User: How can a binder grip a surface that mixes charged side chains, exposed backbone and small nonpolar patches? That is the problem at this site on the nitrogen fixation regulation protein FixK from Erythrobacter sp. THAF29.

Target: MIAETLHRSEPPENVCLRDIEPFACCSPEVIARLETIAQRFALPSSEALPETGHGERIVFITGGAAKLIAPGTPKGHILAFQFPGDIVSISHRPEGSATLVALSELELVMFLAHEFLDAAEIDPALLRAVLVRSLDTIQRNRIRMMRLGHRTARQRVAGFLVNMGERLCGCTSGPCELDLPMGRGDIGNSLGLTIETVSRQFTELRGEGFVTTSGRSAVHIADIDALRREAGP

Starting nanobody: QVQLVESGGGLVQPGGSLRLSCAASGFTFRYLIMNWYRQVPGQGLEWVTSISTGGITNYADSVKGRFTVSRDNPKSTVSLQMNSLKPEDTGVYYCMARTPANYGYEHWGQGTQVTVSS

Reply: It has to cover the nonpolar patches while giving partners to the polar groups it shields from water. All structures and binding changes here are computed from modelled interfaces, not measured. Each trial makes a swap in the parent, the best design so far. Numbering is sequential along each chain, not by an antibody scheme.

User: In which direction does Y31R push binding?

Reply: Downward, by prediction. In the binder's CDR1, Tyr31 rests against the target's Val15, Thr62 and Gly63 and hydrogen-bonds to Glu107. Arginine forms salt bridges with target Glu13 and Glu107 and bonds to the Thr62 backbone, but gives up the packing. Charge pairing apparently cannot replace the ring's fit.

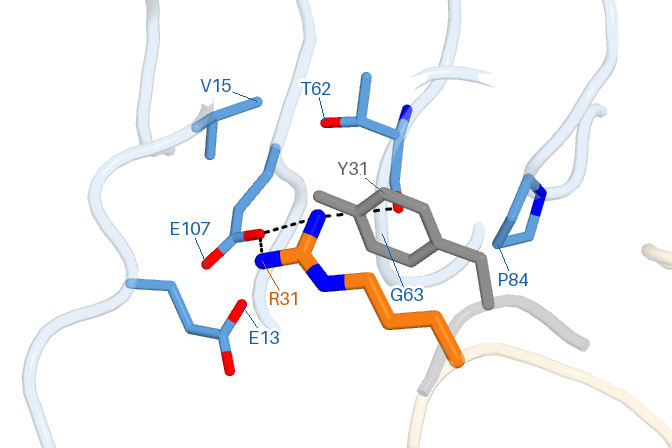
Y31R, with the old side chain gray, the new one orange, and target residues including Glu13, Val15, Thr62 and Glu107 blue. These views use one predicted model apiece and draw its polar contacts as dashes; the discussion ignores those that don't recur across predictions.

User: Would the I33L variant be preferred over the parent?

Reply: Yes, it is predicted to bind better and becomes the parent. Ile33 in CDR1 touches the target's Leu168 and Cys169, while leucine here touches only Cys169. Binder Pro100 stops packing against target Arg167, but binder Ala101 gains a backbone-to-backbone hydrogen bond with target Pro84. Moving the side chain's branch point may let CDR3 settle better.

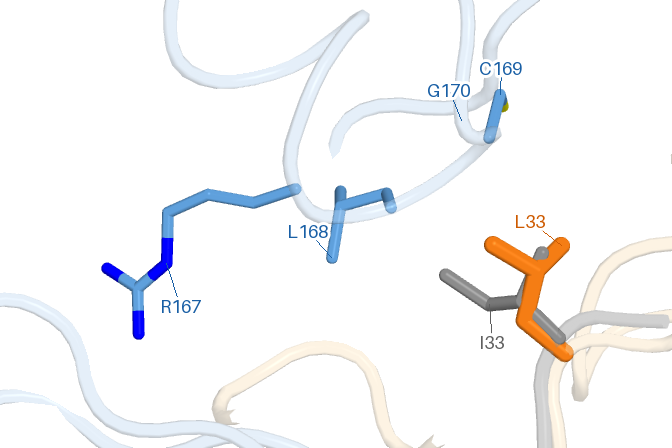
I33L beside target Arg167, Leu168 and Cys169.

User: F27I: keep or toss, binding-wise?

Reply: Keep; predicted binding improves, so the parent now carries both F27I and I33L. Phe27 in CDR1 only grazes the target's Asp19, whereas isoleucine lies against Glu21. The smaller, branched side chain probably fits this spot more closely.

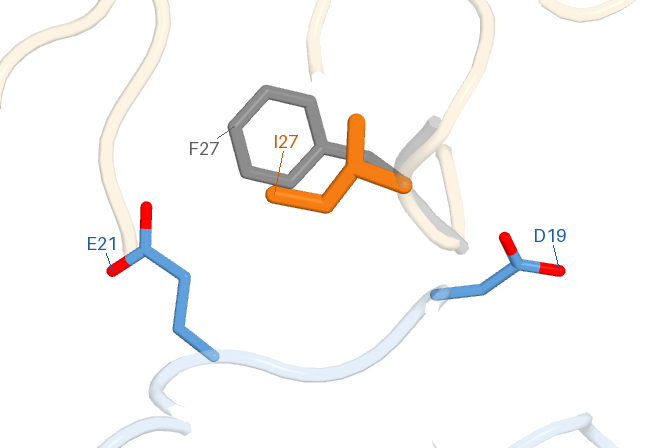
F27I with target Asp19 and Glu21.

User: True or false: relative to the parent, N58Q would favor binding.

Reply: False; it is predicted to disfavor binding strongly. Asn58 in CDR2 nestles against the target's Cys171, Cys176 and Glu177 and hydrogen-bonds to the Glu177 backbone. Glutamine keeps all this and also reaches Cys169, yet Tyr103 in CDR3 loses its hydrogen bonds to target Asp86, Thr137 and Arg140. The extra methylene may shift the binder, at a cost elsewhere.

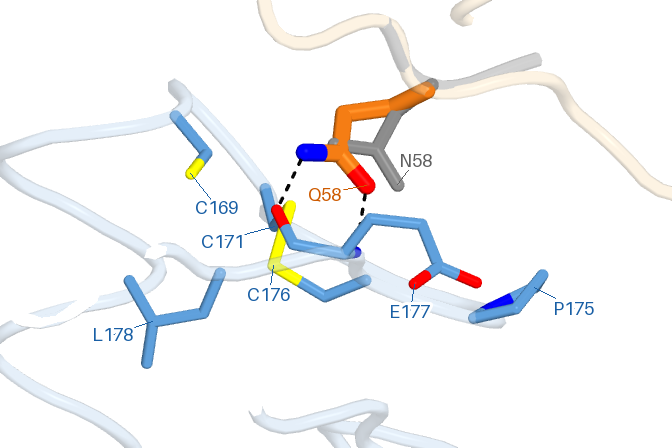
N58Q among target Cys169, Cys171, Cys176 and Glu177.

User: Is N58D expected to increase affinity?

Reply: No; a large decrease is expected. The variant has no reliable pose, so its contacts are unknown. Aspartate matches asparagine in size, but lacks its hydrogen-bond donor and would bring negative charge near target Glu177. Either could hurt.

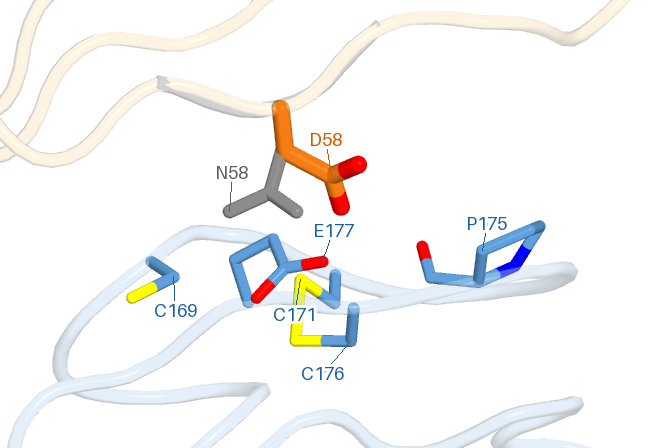
N58D laid onto the parent's pose, near target Cys171, Cys176 and Glu177.

User: Should I prioritize S52L when choosing which binders to make?

Reply: No, deprioritize it; predicted binding falls sharply. Ser52 in CDR2 just brushes the target's Leu168 and Cys169. Those nonpolar neighbors might seem to invite leucine, but the variant cannot be placed with confidence. There may be too little room.

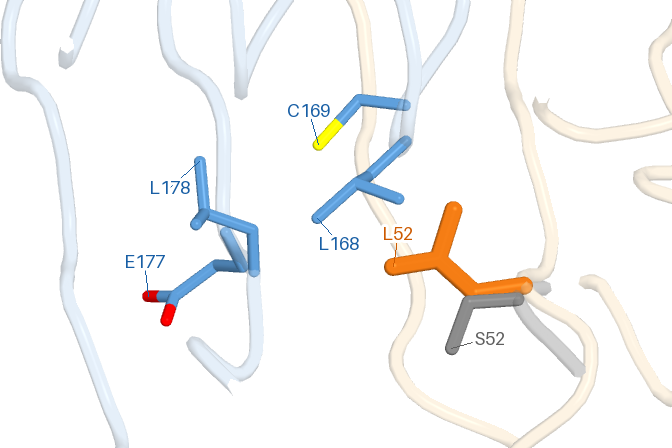
S52L with target Leu168, Cys169, Glu177 and Leu178.

User: Which way does A101E push binding?

Reply: Steeply downward, in the prediction. Besides its backbone bond to target Pro84, Ala101 in CDR3 sits against the target's Gly85 and Asp86. Glutamate yields no dependable pose, plausibly because it forces bulk and like charge next to Asp86.

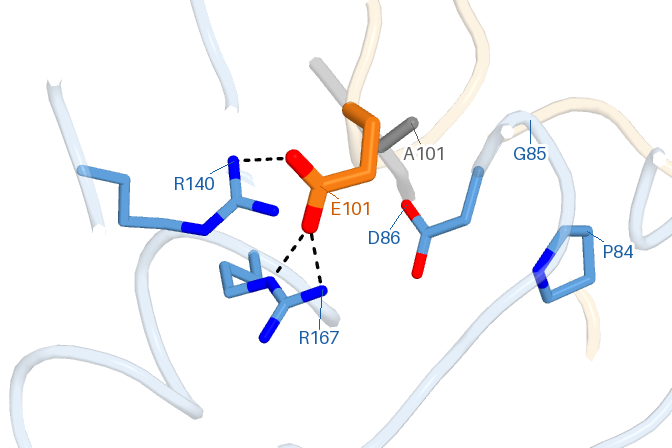
A101E near target Pro84, Gly85 and Asp86.

User: Would L33I be preferred over the parent for engaging the target?

Reply: No, the parent is predicted to bind better. Its Leu33 now touches both Leu168 and Cys169 of the target. Returning to isoleucine keeps only Leu168, and binder Tyr103 loses its hydrogen bonds to target Asp86, Thr137 and Arg140. This again suggests that position 33 influences how CDR3 sits.

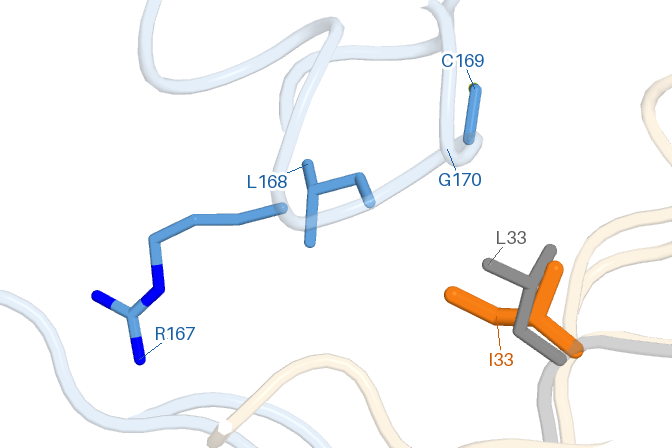
L33I beside target Leu168, Cys169 and Gly170.

User: S52T: keep or toss?

Reply: Toss; modelled binding worsens. Threonine turns serine's light touch into packing against target Cys169, and binder Pro100 gains contact with target Leu168. These gains do not explain the decline, though both swaps here fit a preference for a small residue.

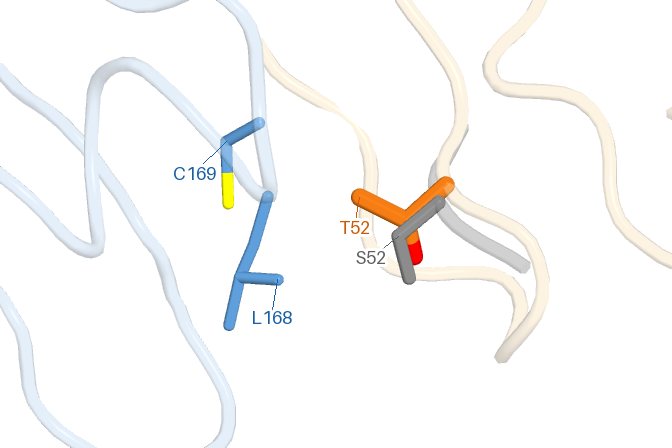
S52T with target Leu168 and Cys169.

User: True or false: R98H would favor binding.

Reply: False; a large loss is predicted. Arg98 in CDR3 hydrogen-bonds to the backbone of the target's Glu166 and Arg167. Histidine, probably too short, makes no lasting contact. The binder also loses the packing of Asn58 against target Cys171 and of Pro100 against target Phe83, along with Thr99's bond to the target's Pro84 backbone.

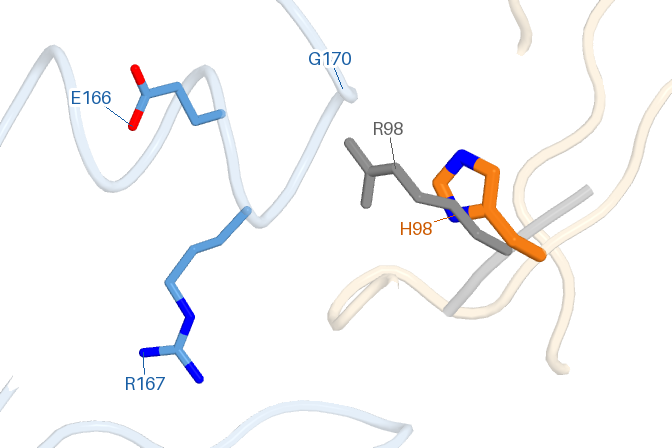
R98H near target Glu166, Arg167 and Gly170.

User: Is Y31R expected to increase the affinity of the current parent?

Reply: No; this time a large decrease is expected. Tyr31 lies against target Thr62 and Gly63 and bonds to Glu107. Arginine touches and hydrogen-bonds to Thr62 and forms a salt bridge with Glu107, but leaves Gly63. Binder Thr99 gains contact with target Glu21, while binder Pro100 loses its backbone bond to target Arg167. The new polar contacts seem a poor trade.

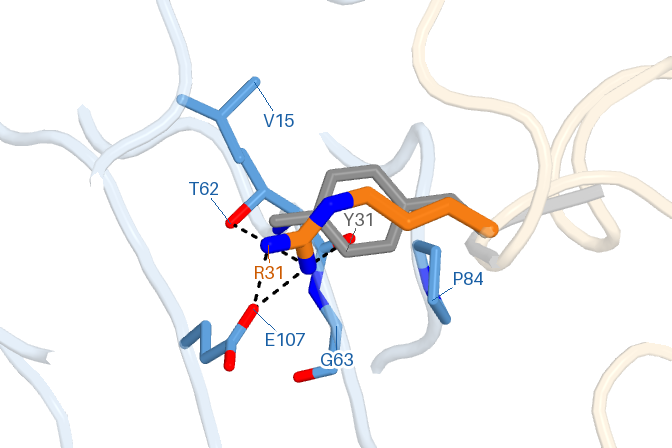
Y31R with target Thr62, Gly63 and Glu107.

User: Should I prioritize I56V?

Reply: No particular reason; predicted binding is about the same, and the parent stays. Ile56 in CDR2 touches the target's Glu177 and Asp179, and the shorter valine reaches only Glu177. Binder Tyr31 gains contact with target Pro84, while binder Tyr103 loses its bond to target Arg140. These changes may be minor or may cancel out.

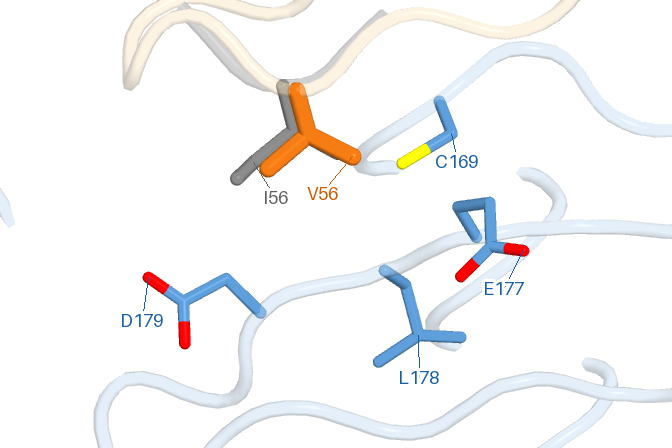
I56V beside target Glu177, Leu178 and Asp179.

User: In which direction does P100D push binding?

Reply: Far downward, as modelled. Pro100 in CDR3 leans on the target's Phe83 and Pro84, and its backbone hydrogen-bonds to target Arg167. No trustworthy pose emerges with aspartate, which would put charge against a nonpolar patch and probably loosen the loop.

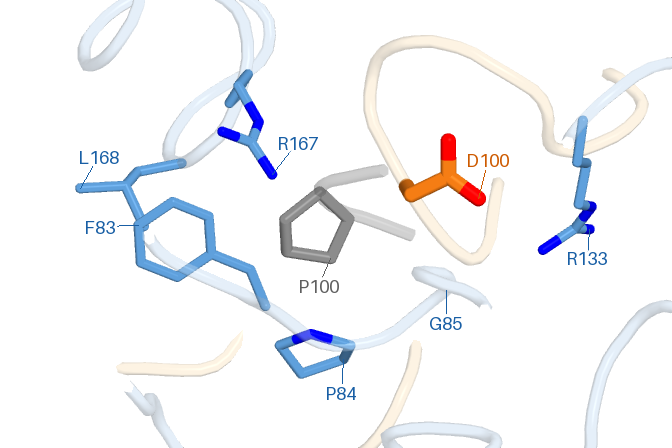
P100D near target Phe83, Pro84 and Arg167.

User: Would N58H be preferred over the parent?

Reply: No, the parent is predicted to bind far better. The variant's placement is too uncertain to read contacts from. Histidine's ring may not fit where asparagine meets target Cys171, Cys176 and the Glu177 backbone.

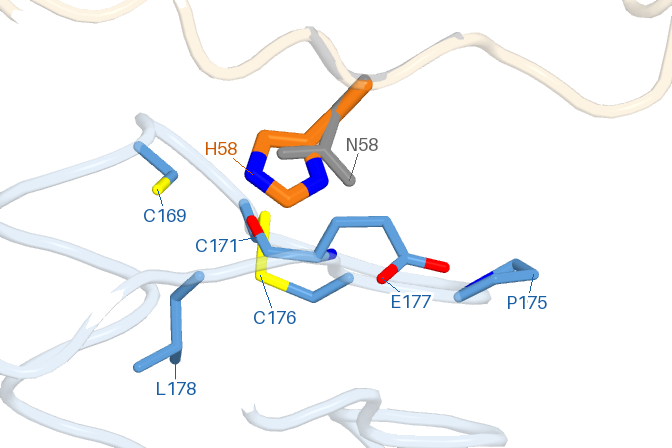
N58H laid onto the parent's pose, among target Cys171, Cys176 and Glu177.

User: Which design comes out best overall?

Reply: The one carrying F27I and I33L. It is predicted to bind far better than the start, with moderate confidence in its modelled interface.

Final nanobody: QVQLVESGGGLVQPGGSLRLSCAASGITFRYLLMNWYRQVPGQGLEWVTSISTGGITNYADSVKGRFTVSRDNPKSTVSLQMNSLKPEDTGVYYCMARTPANYGYEHWGQGTQVTVSS

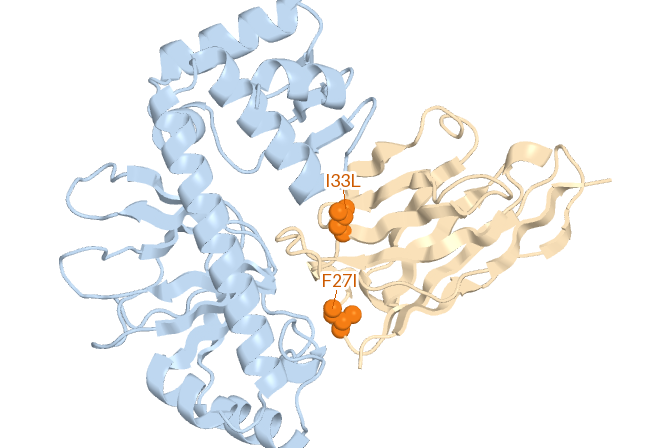
The whole final complex, with the target pale blue, the binder pale orange, and the F27I and I33L side chains as orange spheres.

User: What does this target want from a binder?

Reply: In CDR1, the predictions favor closely fitting shapes: Ile27 against target Glu21, Leu33 against Leu168 and Cys169, and the Tyr31 ring over Thr62 and Gly63. In CDR2, they favor a small serine at 52 and the short, neutral amide of Asn58, while 56 accepts isoleucine or valine.

In CDR3, they favor Arg98 as a long hydrogen-bond donor to the target's backbone, and compact, uncharged Pro100 and Ala101 along target Phe83 to Asp86. Binder Tyr103 is never swapped, but its hydrogen bonds look worth preserving.

The predictions argue against acidic residues at 58, 100 and 101, extra bulk at 52 and 58, histidine at 98, and trading Tyr31 for a salt bridge. They favor keeping the whole interface seated over adding a contact at any single position.